A small protein binder for tRNA(His) guanylyltransferase

A tryptophan on one of the target's helices was the landmark of this site, with hydrophobic and charged side chains around it. The target was tRNA(His) guanylyltransferase from land plants, and the binder was a small helical protein of 88 residues. Every structure and outcome we will look at came from a prediction model, and none from a binding experiment.

Target sequence: MANSKYEYVKSFEVEDRLLPCTWVVVRIDGRSFHRFADVHGFEKPNDINALNLMNECAKAVMEDLTDIVFAYGVSDEYSFVIQKASNLYKRRSSKLVSVIVSLFAASYVFNWHTHFPDKKLQYPPAFDGRAVCYPDDSILRDYLSWRQVDCHINNQYNTCLWSLIKAGKSKDCANSELKGTRADFKNEMLFTQFGINYNELPQLFRKGSYIYRKKVQNSTANGTQISRKSSFVVTIDHGDIIGDTFWKEHPYILGAEE

Starting binder: GSDAIEELKKLKEKYIKEIEEIEEIEDESYEAQIEVLRRKSKAIFKWGFEMNEILKNYGFSFDFGDDEESKEIKQLKKDLDDMLFFLR

Predicted complex (target, then binder):
Amino acid sequence: MANSKYEYVKSFEVEDRLLPCTWVVVRIDGRSFHRFADVHGFEKPNDINALNLMNECAKAVMEDLTDIVFAYGVSDEYSFVIQKASNLYKRRSSKLVSVIVSLFAASYVFNWHTHFPDKKLQYPPAFDGRAVCYPDDSILRDYLSWRQVDCHINNQYNTCLWSLIKAGKSKDCANSELKGTRADFKNEMLFTQFGINYNELPQLFRKGSYIYRKKVQNSTANGTQISRKSSFVVTIDHGDIIGDTFWKEHPYILGAEE
Amino acid sequence: GSDAIEELKKLKEKYIKEIEEIEEIEDESYEAQIEVLRRKSKAIFKWGFEMNEILKNYGFSFDFGDDEESKEIKQLKKDLDDMLFFLR
């Protein structure tokens, strides 16, 4: 009975355990979010309420899954960094992805009204997900840097594009003016034509958002004794994560010892 | 323009060939799997950074283009993203 004629069915099972002792990044992307944004009337090129809702969802995921040590988000995208030592769900990619995506999407629906009190959610959002392994810190940092560079390129272009459209140009005309132009031309156009200094725009728009566990010390007095306790608070912030400065200022994120 | 698309296609061909050569490694030891992962991820990120340099200089809208150039660029970016799926 142990060797039934149906045992061959096991050969269709796919091994989905991720390579041990690697950083695991679960990246999620909103499915058809340009349409979702249009249907819900999100402000262009950036809607601060939409971005704050994305960040609240990512914070909820990171608060629930303590093996996540860092997250980076922009637009309709989020990346969650799971520590190298994690054995969460036995490192099965299908489990990691499905739990993160379902919690993120449920949080989005659950918190919609807080961020959009005057908009009805017309249909539920969907997010896809993938799990990816990176073998060392430098490669993980290259991934995160790549995502933030992509953020800047897209945001600079869209800031120009929507400035032109809002000034009355058609989508095709605005794109035609921007094709073949360099970054310095785009910044000059924003300044001279619209009075916009690109580098003074909110970092939430230009750099995206990152989430980390910030060490916080609390002091308690009991009679003449002082007791200090450390805790970690899941913290959303914005800033340049490319290069050594950020990572030297936050050595605990990737596990450097004091 | 069409020069940007040709540059992006040549870039894809270059890195796909490099990745396929890395995948020819048959050693299944943990150390070899780590080295394959290291080399593939380096190639993928070089591809991504070089793609961004090309796109920075050509001024495409990734969010609003319906024309064939915009569709091809969206597909090329998707092809890069899909390569990440194989880093396991």

That tryptophan was W146. At the start, the binder's second helix ran from target L19, past P135 and I139, to W146 and I153. A loop then reached toward target Y157 and K179, and the third helix returned past W146 to R27 and R130.

We begin with Y30→F, Y58→L and F60→W, which together were predicted to impair binding. Binder F30 still lay against target L19 and P20 but, lacking a hydroxyl, lost the hydrogen bond to the P20 backbone. The backbone bond to target G180 passed from binder position 58 to N57, and the new tryptophan only grazed the surface. The missing hydroxyl was one plausible cost.

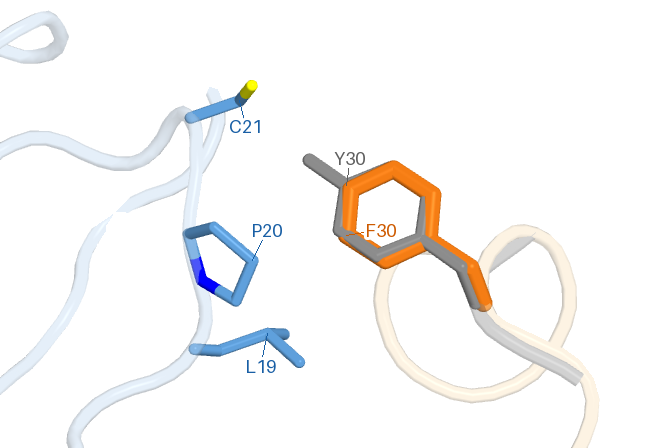
Y30→F beside target L19, P20 and C21, with the old side chain in gray, the new one in orange and target residues in blue. Throughout, dashed lines are the polar contacts of just the one model drawn; only those that persist from model to model count as bonds in the text.

The variant with G59→N, S61→N and F64→D was expected to be a weaker binder. Binder N59 gained hydrogen bonds to the backbone of target N175 and K179, but N61 let go of Y157. Position 64 gave up contact with target L161, W162 and K171 and put a negative charge near target D38, where repulsion may have hurt.

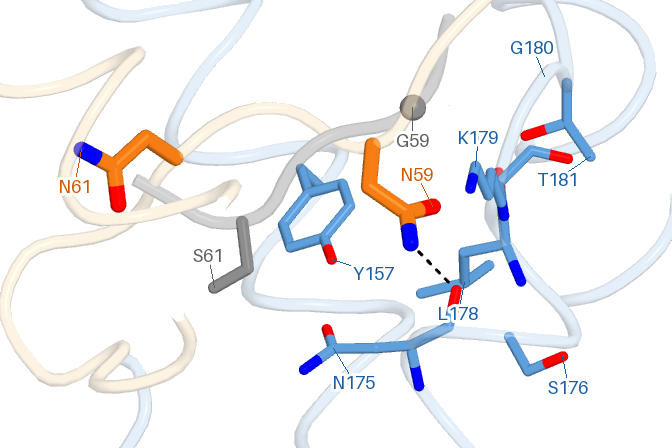
G59→N and S61→N near target Y157, N175 and K179.

Pairing F64→L with L80→R was predicted to impair binding. The leucine only brushed target K171 and N175, while the arginine kept the contact with W146. Binder D81 also lost its salt bridge to target R27, so the cost could have arisen in several places.

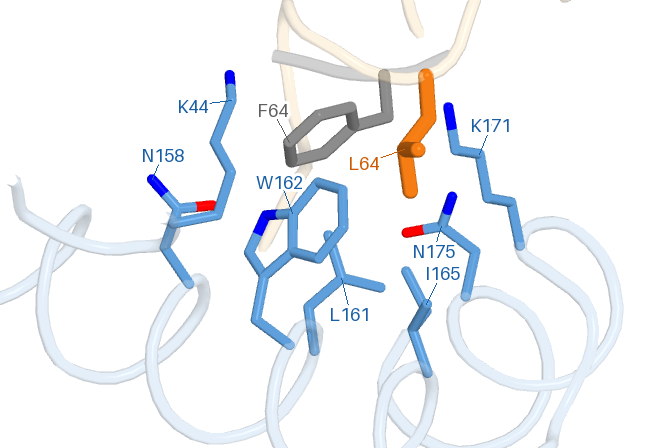
F64→L near target L161, W162, K171 and N175.

With I34→L, G65→K and D81→G, we had a variant expected to be a far weaker binder. Binder L34 held target L19 but lost P135, and K65 added little. Glycine at 81 erased both the salt bridge to target R27 and the hydrogen bond to R130, probably a costly loss beside those arginines.

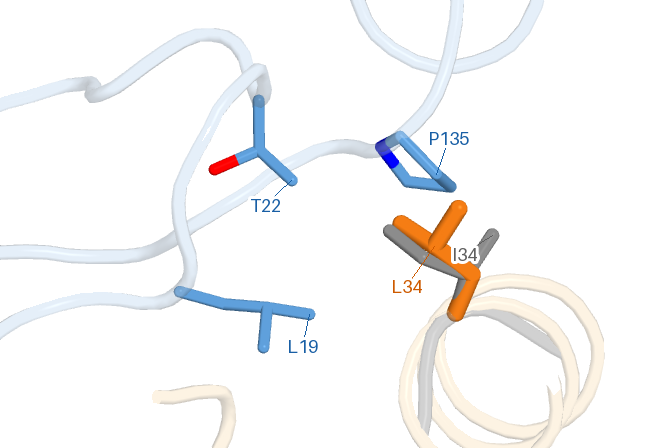
I34→L near target L19, T22 and P135.

Next, S70→F and D81→E were predicted to improve binding, and this became the best design so far. Where the serine had made no lasting contact, binder F70 rested on target Y157, N175 and K179. Glutamate, one carbon longer than aspartate, formed salt bridges with target R27, R130 and R147 and lay against W146. Both the added surface and the longer reach could have helped.

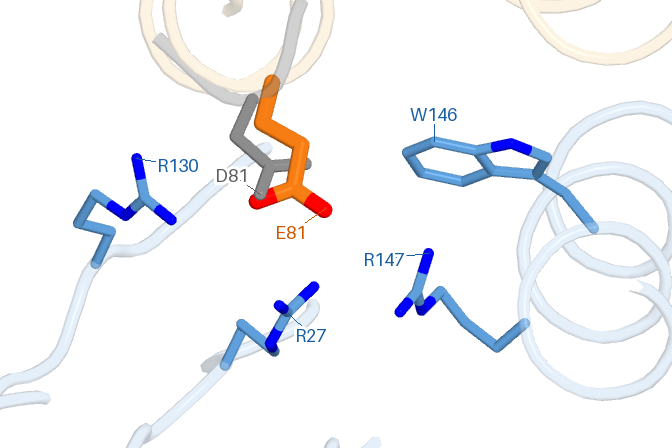
D81→E among target R27, R130, W146 and R147.

Building on that design, F49→L, K56→M and F64→Y were predicted to impair binding severely. Binder F49 had covered target D142, S145 and W146, whereas leucine made no stable contact. M56 stayed on target I153, and Y64 moved from Y157 to N158, L161 and W162. The uncovered patch beside W146 was the likeliest problem.

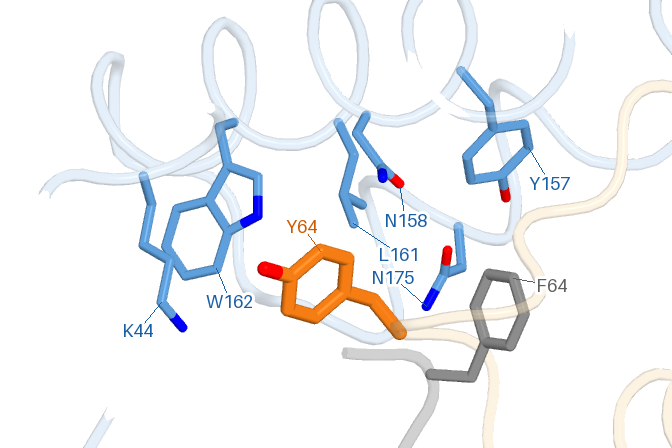
F64→Y near target Y157, N158, L161 and W162.

F70→Y with L87→V also gave a variant expected to be a much weaker binder. The tyrosine kept target K179 but lost Y157 and N175. The shorter valine scarcely reached target V132 and no longer made the backbone bond with C133. Two small chemical changes had loosened separate parts of the interface.

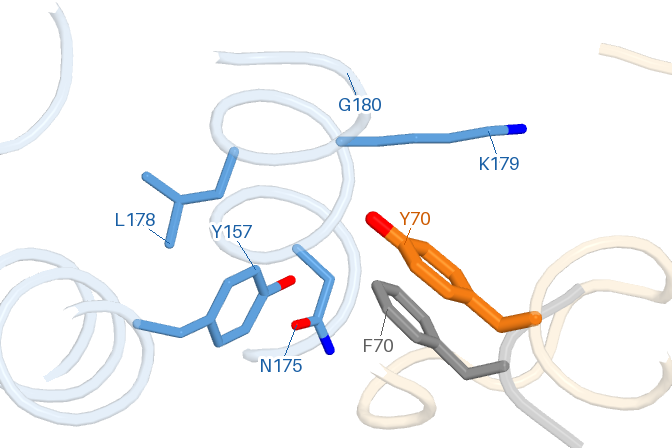
F70→Y near target Y157, N175 and K179.

The combination of F60→Y, F85→Q and L87→V was predicted to impair binding. Binder position 60 traded backbone bonds to target N154 and N158 for contact with K179. Binder F85 had spread across target R27, R130 and V132, a surface the polar glutamine hardly met. This time V87 kept its hold on target V132 and C133, so valine did not always break those contacts.

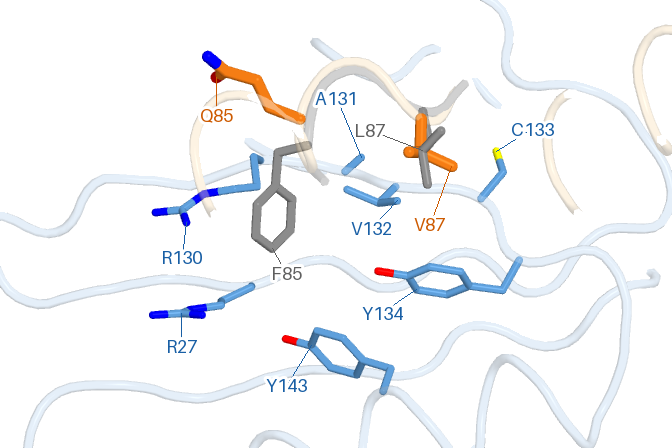
L87→V and F85→Q near target R27, R130, V132 and C133.

We then come to F45→W, F49→A and L80→Y, expected to make a far weaker binder. Binder F45 had nestled among target Y134, I139, D142, Y143 and W146. Tryptophan, perhaps too bulky, kept only D142, to which it hydrogen-bonded. A49 lost contact altogether, as leucine had, while Y80 stayed on target W146.

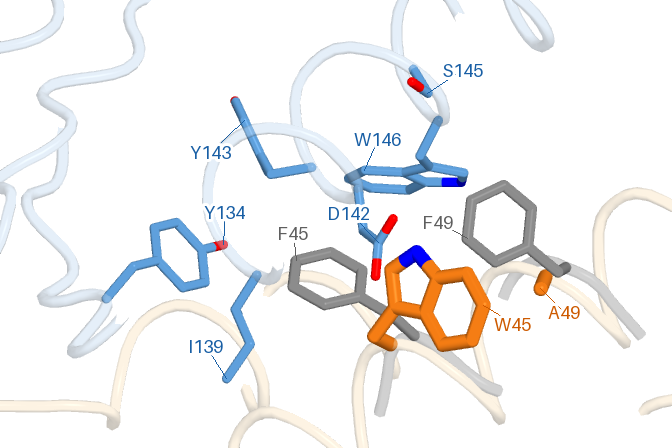
F45→W and F49→A near target I139, D142, Y143 and W146.

Binding was predicted to be impaired by L55→I, K56→P and F85→M. Binder position 55 had little contact to lose. Proline weakened the contact with target I153 and may have distorted the binder's helix, since N52 also left I153. Methionine at 85 kept target R130 but lost R27 and V132, again suggesting that a flat ring suited this surface.

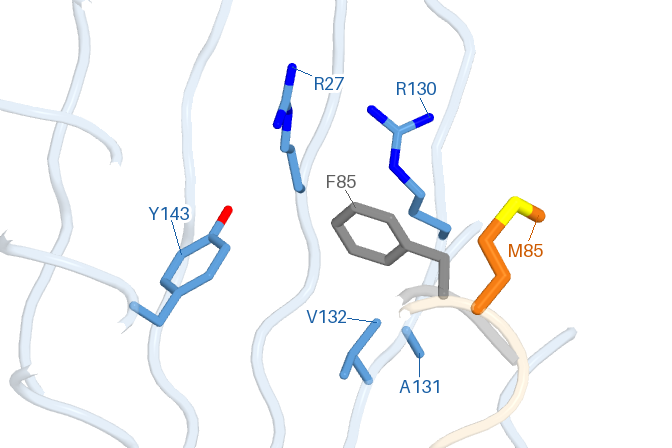
F85→M near target R27, R130 and V132.

Back in the loop, G59→S, S61→L and F64→S yielded a variant expected to be a much weaker binder. Binder S59 and L61 both met target Y157, but position 61 lost its hydrogen bond to N158, and S64 left Y157. Farther off, binder E81 lost its salt bridge to target R147. The new loop contacts apparently did not compensate.

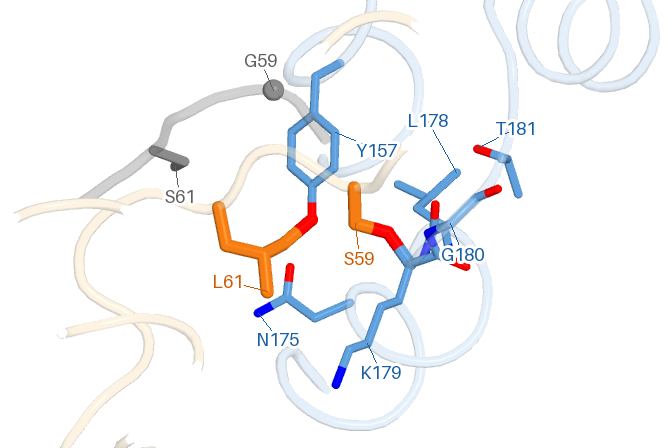
G59→S and S61→L near target Y157, N175 and K179, with the old binder laid onto the new pose.

Y58→K, G59→N and D82→S were predicted to impair binding. Binder K58 traded packing on target K179 and G180 for a backbone bond to G180, and N59 reached T181 and K186. Serine at 82 gave up a salt bridge to target R130. Every variant replacing binder G59 had fallen behind, so the loop may have needed glycine's flexibility, though that swap never came alone.

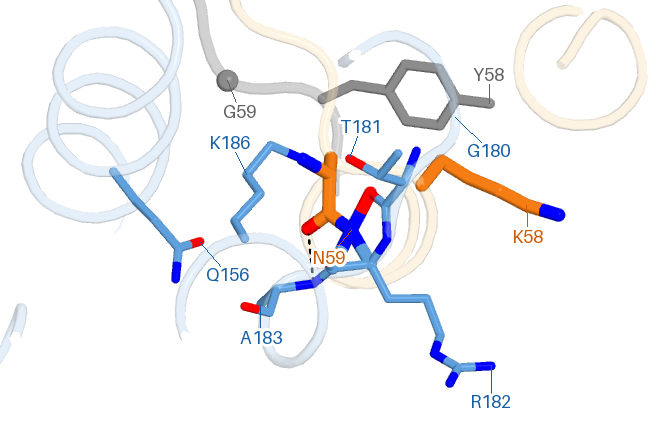
G59→N and Y58→K near target G180, T181 and K186, with the old binder laid onto the new pose.

At the other end of the helix, Y30→M and Q33→E were predicted to impair binding sharply. Methionine still touched target P20 but lost both L19 and the hydrogen bond. Binder E33 stayed on target L19, while I34 came away from L19 and P135. The tyrosine may have been securing this whole end.

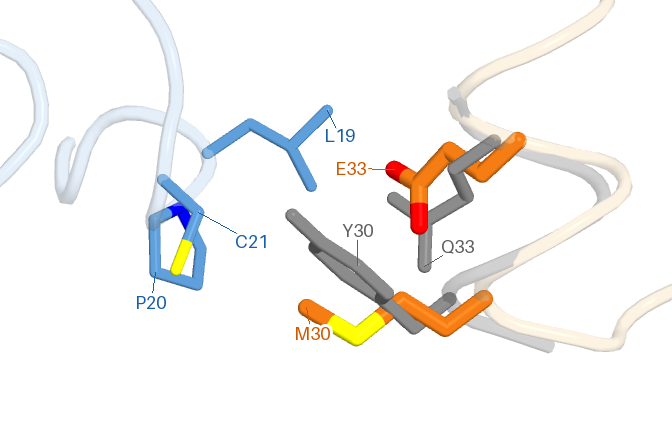
Y30→M and Q33→E beside target L19, P20 and C21.

A variant carrying F45→L, N52→L and F60→L was expected to be a stronger binder and took over as the best design so far. Binder L45 lost target Y134, which binder S41 picked up, but kept I139, D142, Y143 and W146. Replacing polar asparagine with leucine at 52 extended the contact from target V149 and I153 to W146 and D150, a plausible hydrophobic gain. Binder L60 settled on target K179, giving up the backbone bonds to N154 and N158.

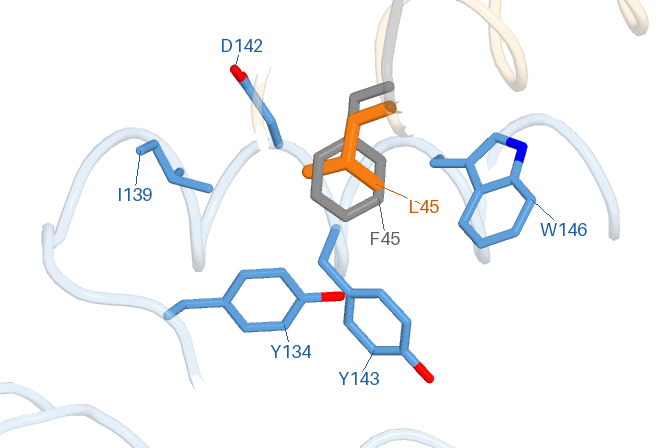
F45→L among target Y134, I139, D142, Y143 and W146.

On this new background, E53→D, K56→Q and N57→K left predicted binding about the same and were not kept. Binder position 53 remained clear of the target, Q56 leaned on target I153, and K57 merely skimmed R182. These positions at the rim seemed to tolerate such polar exchanges.

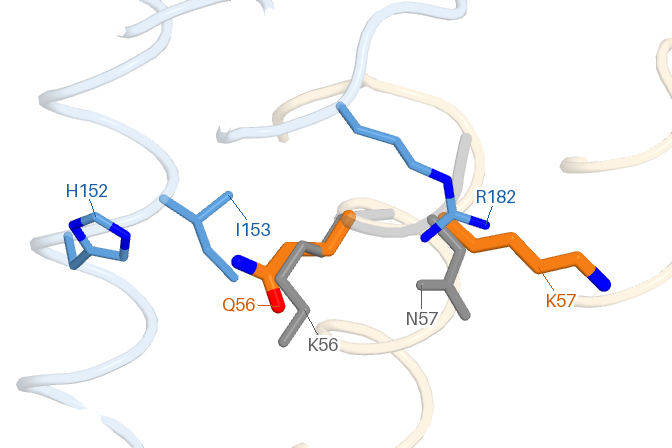
K56→Q and N57→K near target H152, I153 and R182.

F62→T, F64→G and K77→L were predicted to improve binding, and all were kept. Binder F62 had only grazed target D150 and N154, whereas threonine hydrogen-bonded to both. G64 surrendered packing on target N158 and L161, but binder S61 and D63 now engaged N154, perhaps because the loop could settle differently. Binder K77 had sat near the like-charged target R147, and leucine removed that pairing and packed against W146. No variant separated these effects.

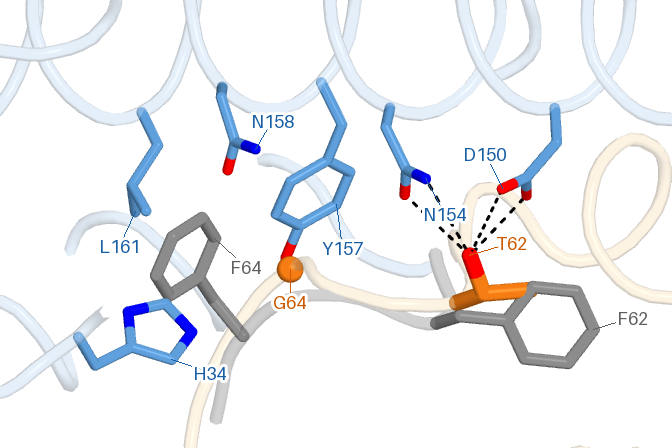
F64→G and F62→T near target D150, N154, N158 and L161.

That was the best design overall, carrying S70→F, D81→E, F45→L, N52→L, F60→L, F62→T, F64→G and K77→L. It had a confidently modelled interface and was expected to be a far stronger binder than the start.

Final binder: GSDAIEELKKLKEKYIKEIEEIEEIEDESYEAQIEVLRRKSKAILKWGFEMLEILKNYGLSTDGGDDEEFKEIKQLLKDLEDMLFFLR

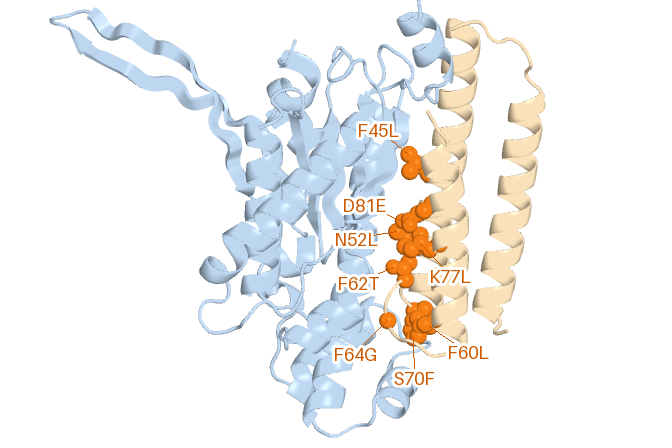
The whole final complex, with the target in pale blue, the binder in pale orange and side chains that differ from the start as orange spheres.

So what did this target want? Bearing in mind that the swaps always came in groups, the predictions favored a hydrophobic collar around target W146: leucines at binder positions 45, 52, 77 and 80, and phenylalanine at 49. Beside target R27 and R130, they favored glutamate at binder 81, aspartate at 82 and phenylalanine at 85, with L87 lying on target V132. Binder Y30 offered both a ring and a hydroxyl to target L19 and P20, supported by I34.

In and just beyond the loop, the predictions favored binder G59, small hydroxyl side chains at 61 and 62 facing target N154, and F70 against target Y157 and K179. A large side chain at binder 64 was dispensable in that setting. They went against variants that shrank binder 49, enlarged 45, replaced Y30 or F85, removed the acid at 81 or 82, put proline in the long helix, or set like charges face to face.